# Fitting a minibinder to an acidic, partly aromatic surface

How can a small helical protein satisfy charged and oily groups on the same surface? The target here, a DUF4327 domain-containing protein from Cyanophyceae, presents acidic Glu49, Glu52 and Glu56 near aromatic Tyr37 and Trp48, along with polar Gln34 and Gln41 and basic Arg63. Covering the rings sheds water favorably, but covering polar groups is costly unless they find new partners.

Target sequence: MSPTLSTPIVHYAINMIRDEARHLVDTGCIARQQPLYVLCQYIPAREWEVVEQELEDNGYLLRDRVSDLLGREDWSND

Starting binder, 84 residues: SSSSAKKRRLRRAYEIIDEHFQGEPSEQETEALYNVAYHSLINYLKDRGDTELIDELKYYAKQGDPKTLLKFFRDLMEKLLKED

Every structure and binding effect here is a model's prediction, presumably a reasonable guess, and none is measured. Each variant is compared with its parent, the best design so far. All replacements are in the binder, whose helices 1 and 2 face the target.

## Around the target's Tyr37 and Gln41

Q: What does I16L+E29D+K62A do?

A: It is predicted to be harmless but no help, so the parent stays. On helix 1, Leu16 rests against the target's Tyr37, Leu62 and Arg63, as isoleucine does. On helix 2, the shorter Asp29 only grazes target Pro35. Binder position 62 makes no lasting contact either way.

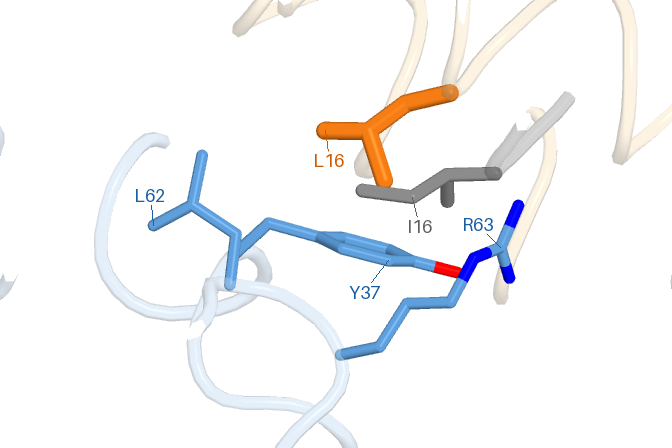
I16L beside target Tyr37, Leu62 and Arg63, with the old side chain gray, the new one orange and target residues blue. These views use one predicted model apiece and draw its polar contacts as dashes; a bond that most other predictions lack is treated as absent in the text.

Q: How does E15A+E31H+N35M fare?

A: The modelled interface improves, making this the parent. Binder Asn35 only brushes the target's Cys40 and Gln41, whereas the longer, nonpolar Met35 settles against both. That may outweigh the hydrogen bond to Gln41 lost with Glu31, though the effects are not separated. Ala15 just reaches target Arg63.

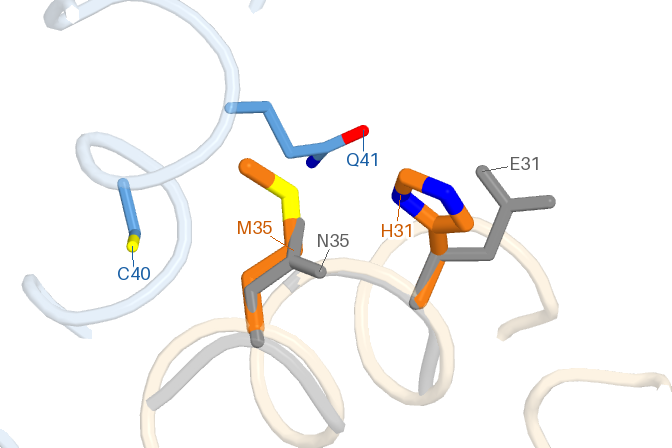
N35M and E31H beside target Cys40 and Gln41.

Q: What about I16L+T68E?

A: This variant is more likely to bind, by the model, and is carried forward. Binder Leu16 again keeps isoleucine's neighbors, and position 68, on helix 4, has no lasting target contact before or after. The contacts do not explain the gain.

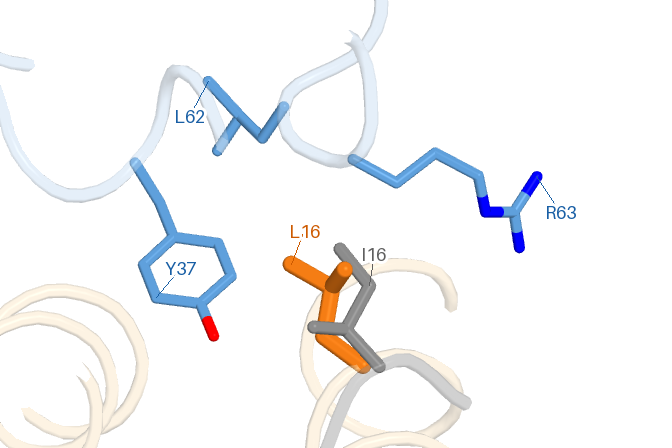
I16L beside target Tyr37, Leu62 and Arg63.

## The acidic patch and the polar rim

Q: What happens with R9K+Q28I?

A: The modelled interface deteriorates sharply. On helix 1, Arg9 forms salt bridges with the target's Glu49 and Glu56, but Lys9 keeps only a hydrogen bond to Gln53. On helix 2, Gln28 hydrogen-bonds to target Gln34 and the Cys29 backbone, which isoleucine's side chain cannot do. Either loss could be responsible.

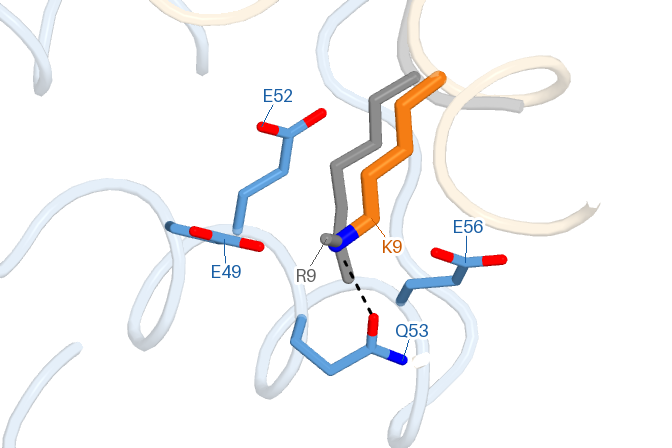
R9K beside target Glu49, Glu52, Gln53 and Glu56.

Q: How does S1K+R8Y compare?

A: It is predicted to be very harmful. Binder Tyr8 touches and hydrogen-bonds to the target's Glu56, but gives up arginine's salt bridge to it. Lys1 finds no stable partner. Net charge is unchanged, so where the charge sits may matter.

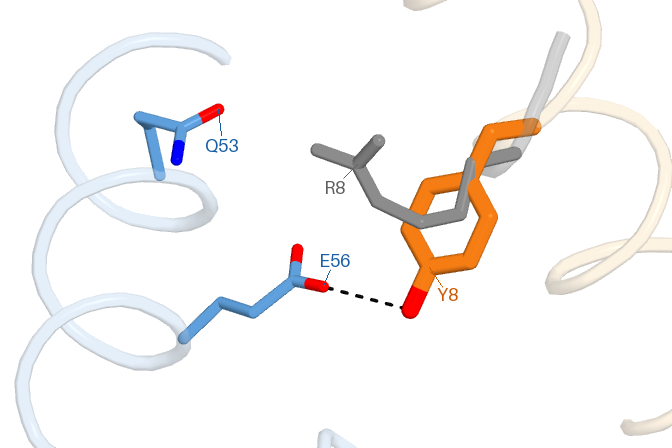
R8Y beside target Gln53 and Glu56.

Q: And E19Q+Q28T+H39R?

A: By the model, this variant is less likely to bind. In the binder, neutral Gln19 loses glutamate's salt bridge to target Arg63, and the short Thr28 loses glutamine's hydrogen bonds. Arg39 keeps histidine's contacts with target Ala45 and Trp48 and bonds to the backbone of Cys40 and Ile43, apparently without compensating.

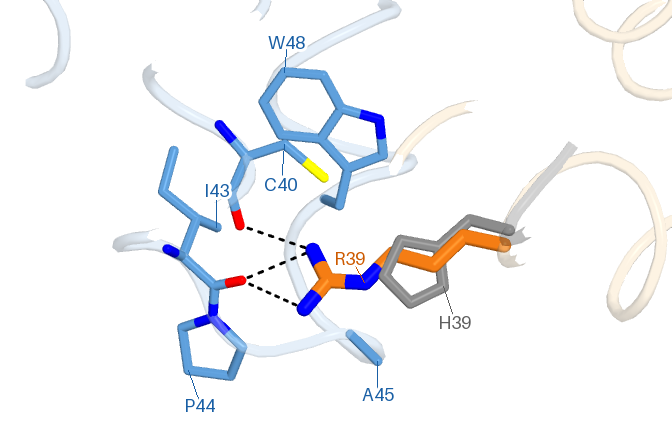
H39R beside target Cys40, Ile43, Ala45 and Trp48.

## The face of helix 2

Q: What comes of K6A+Q28L+V36I?

A: Binding becomes far less likely, and the model cannot place the binder reliably. In the parent, Lys6 only skims target Glu49, while Val36 sits against target Cys40 and Trp48. Isoleucine might crowd that spot, and Leu28 lacks glutamine's hydrogen-bonding amide.

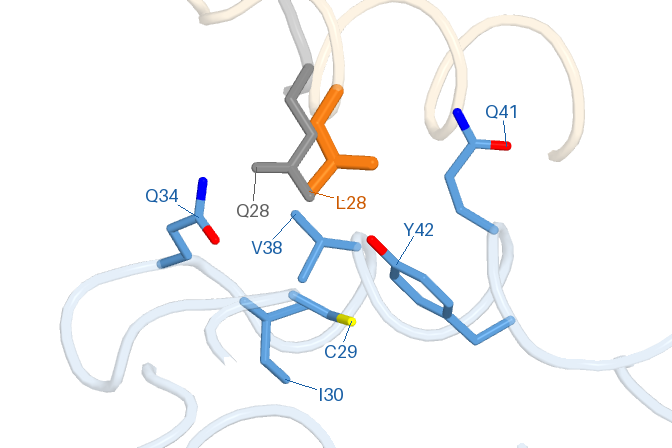
Q28L beside target Cys29, Gln34, Gln41 and Tyr42.

Q: What is the effect of R9H+Q28L+A32F?

A: The modelled interface deteriorates greatly, leaving no trustworthy arrangement. The parent's Ala32 nestles among target Tyr37, Val38 and Gln41, where a phenyl ring may not fit. The binder also gives up Gln28's amide and swaps Arg9 for a shorter, mostly neutral histidine, so the cause is uncertain.

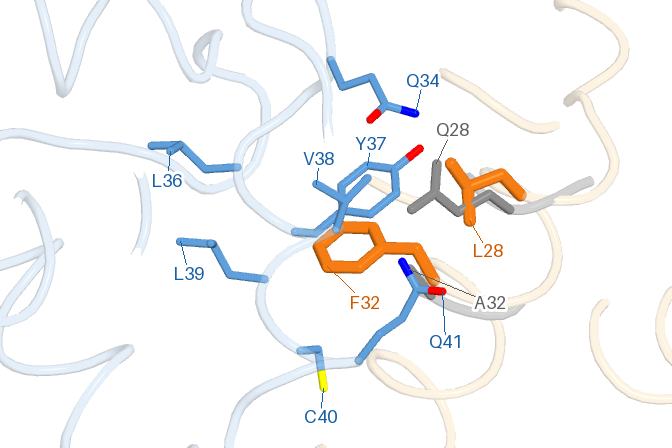
Q28L and A32F, overlaid on the parent's pose, beside target Gln34, Tyr37, Val38 and Gln41.

Q: Where does Q28R+L33M lead?

A: This pair is predicted to be very harmful, with the binder's position unresolved. Arg28 can donate hydrogen bonds, but is longer than glutamine and cannot accept them. Met33 replaces a branched leucine lying against target Tyr37 with a more flexible chain. Either could spoil the fit.

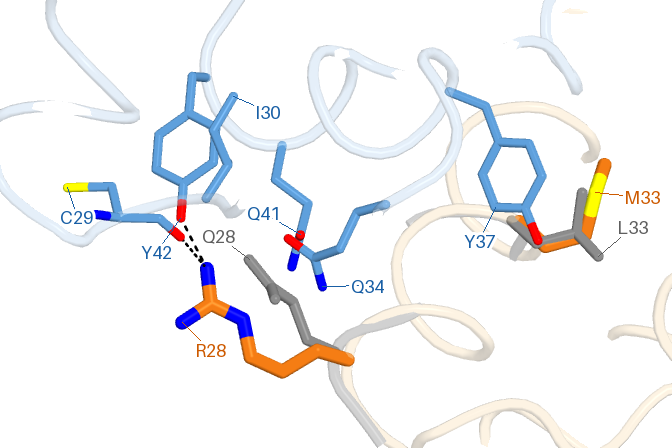
Q28R and L33M beside target Cys29, Gln34, Tyr37 and Gln41.

Q: What about E29Y+A32M+V36I?

A: The model finds binding much less likely and settles on no dependable complex. The parent's Glu29 hydrogen-bonds to target Gln34 and leans on Pro35. All these replacements add bulk to one face of helix 2, plausibly holding it off the target.

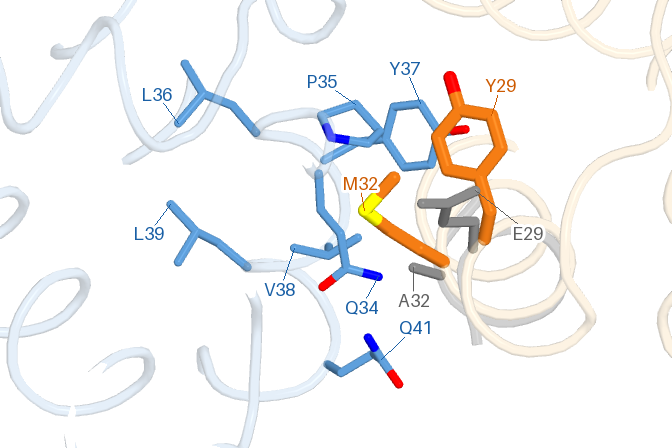
A32M and E29Y, overlaid on the parent's pose, beside target Gln34, Pro35, Tyr37 and Val38.

## Across both contact helices

Q: How does R12K+E29Q+V36M turn out?

A: The modelled interface deteriorates badly. Binder Lys12 keeps arginine's salt bridge to target Glu56 and adds Glu52, while Met36 retains valine's neighbors. Gln29 loses the hydrogen bond to target Gln34, and binder Arg9 releases Glu56. These changes hardly explain so large a drop.

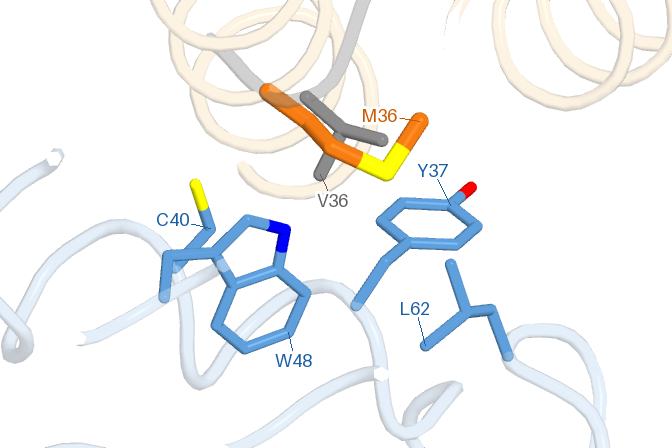
V36M beside target Tyr37, Cys40, Trp48 and Leu62.

Q: What does S1N+E29L do?

A: It is predicted to be harmful. Binder Asn1 gains a hydrogen bond to target Glu49. Leu29 still touches target Pro35 but cannot bond to Gln34, and neighboring binder Gln28 loses its hold on the Cys29 backbone. A loosened polar rim may be the cost.

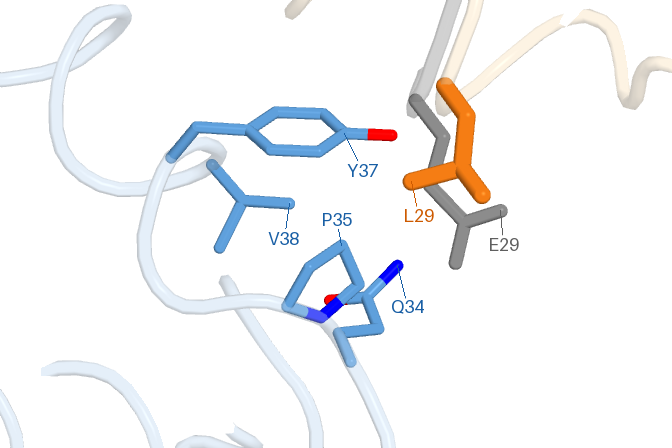
E29L beside target Gln34, Pro35, Tyr37 and Val38.

Q: And L16Y+A32S?

A: This variant is far less likely to bind, by the model, which gives it no reliable placement. Binder positions 16 and 32 both meet target Tyr37 in the parent. Tyrosine may be too large at the first, and serine's hydroxyl may be buried without a partner at the second.

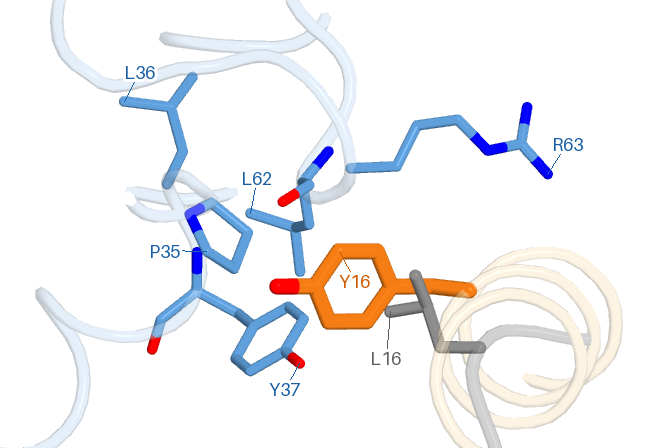
L16Y, overlaid on the parent's pose, beside target Tyr37, Leu62 and Arg63.

Q: What happens with E19D+H39N+S40A?

A: The modelled interface improves, and this becomes the parent. Binder Asp19 preserves the salt bridge to target Arg63. Asn39 stays against target Trp48 and adds a hydrogen bond to the Ala45 backbone. Ala40, like serine, makes no lasting contact, though alanine generally favors helices. Any of these could contribute. Meanwhile, binder Lys6 pairs with target Glu49 and Arg9 releases Glu56, so that last bridge seems dispensable.

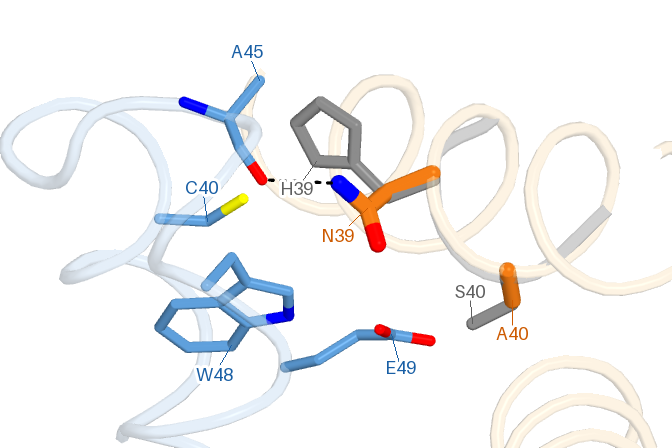
H39N and S40A beside target Cys40, Ala45, Trp48 and Glu49.

Q: How does R8H+H20L+A32Y fare?

A: It is predicted to be very harmful, and no convincing complex emerges. The parent's His20 only grazes target Tyr37, so the likelier causes are removing Arg8, which holds target Gln53 and Glu56, and putting a ring in Ala32's place.

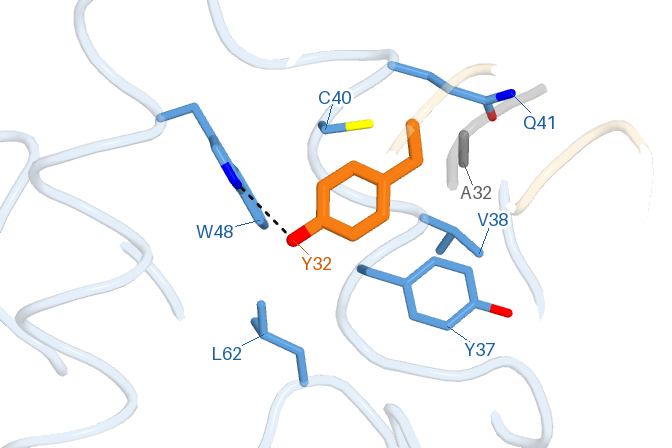
A32Y beside target Tyr37, Val38, Cys40 and Gln41.

Q: What is the effect of A5R+H20Y?

A: The predicted effect is about neutral, and the parent stays. Unlike alanine, binder Arg5 reaches the target, forming a salt bridge with Glu49 and a hydrogen bond with Gln53. However, binder Arg8 and Arg9 lose their bonds to Gln53, suggesting an exchange of partners with little net gain. Tyr20 makes no lasting contact.

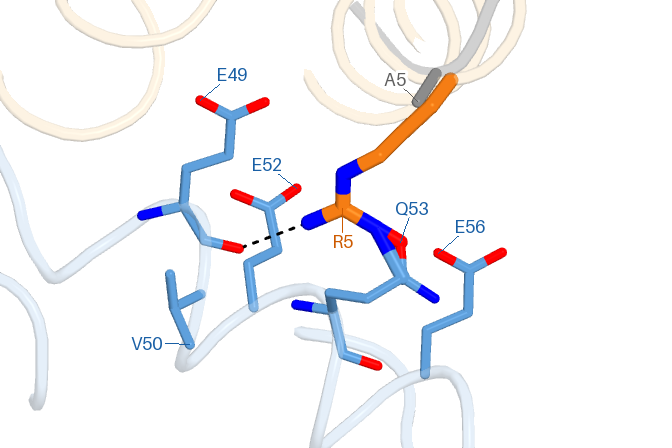
A5R beside target Glu49, Glu52, Gln53 and Glu56.

## What this target wants

The best design carries E15A+I16L+E19D+E31H+N35M+H39N+S40A+T68E. By the model, it is far more likely to bind than the start, and its interface is confidently predicted.

Final sequence: SSSSAKKRRLRRAYALIDDHFQGEPSEQETHALYMVAYNALINYLKDRGDTELIDELKYYAKQGDPKELLKFFRDLMEKLLKED

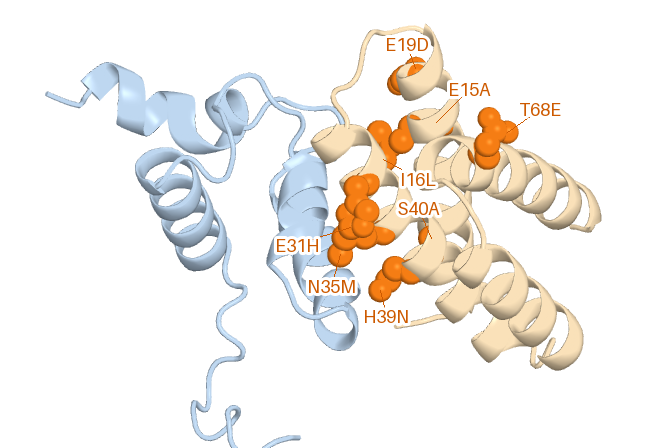
The final complex, with the target pale blue, the binder pale orange and side chains changed from the start as orange spheres.

Every variant combines replacements, so preferences at single positions are inferences. On binder helix 1, the predictions favor Lys6, Arg8, Arg9 and Arg12 facing the target's glutamates, an aliphatic residue such as leucine at 16, and an acid at 19 for target Arg63.

On helix 2, they favor Gln28 and Glu29 hydrogen-bonding at the rim around target Gln34. Small, nonpolar Ala32 and Leu33 meet target Tyr37, while Met35 and Val36 cover Cys40. Asn39 sits against target Trp48 and bonds to the Ala45 backbone, and Asn43 bonds to Glu49.

The predictions discourage replacing binder Gln28 or Ala32, enlarging Val36, or swapping out Arg8, Arg9 or Arg12, even for lysine at the latter two. Overall, they favor a compact nonpolar center bordered by well-placed charges and hydrogen bonds.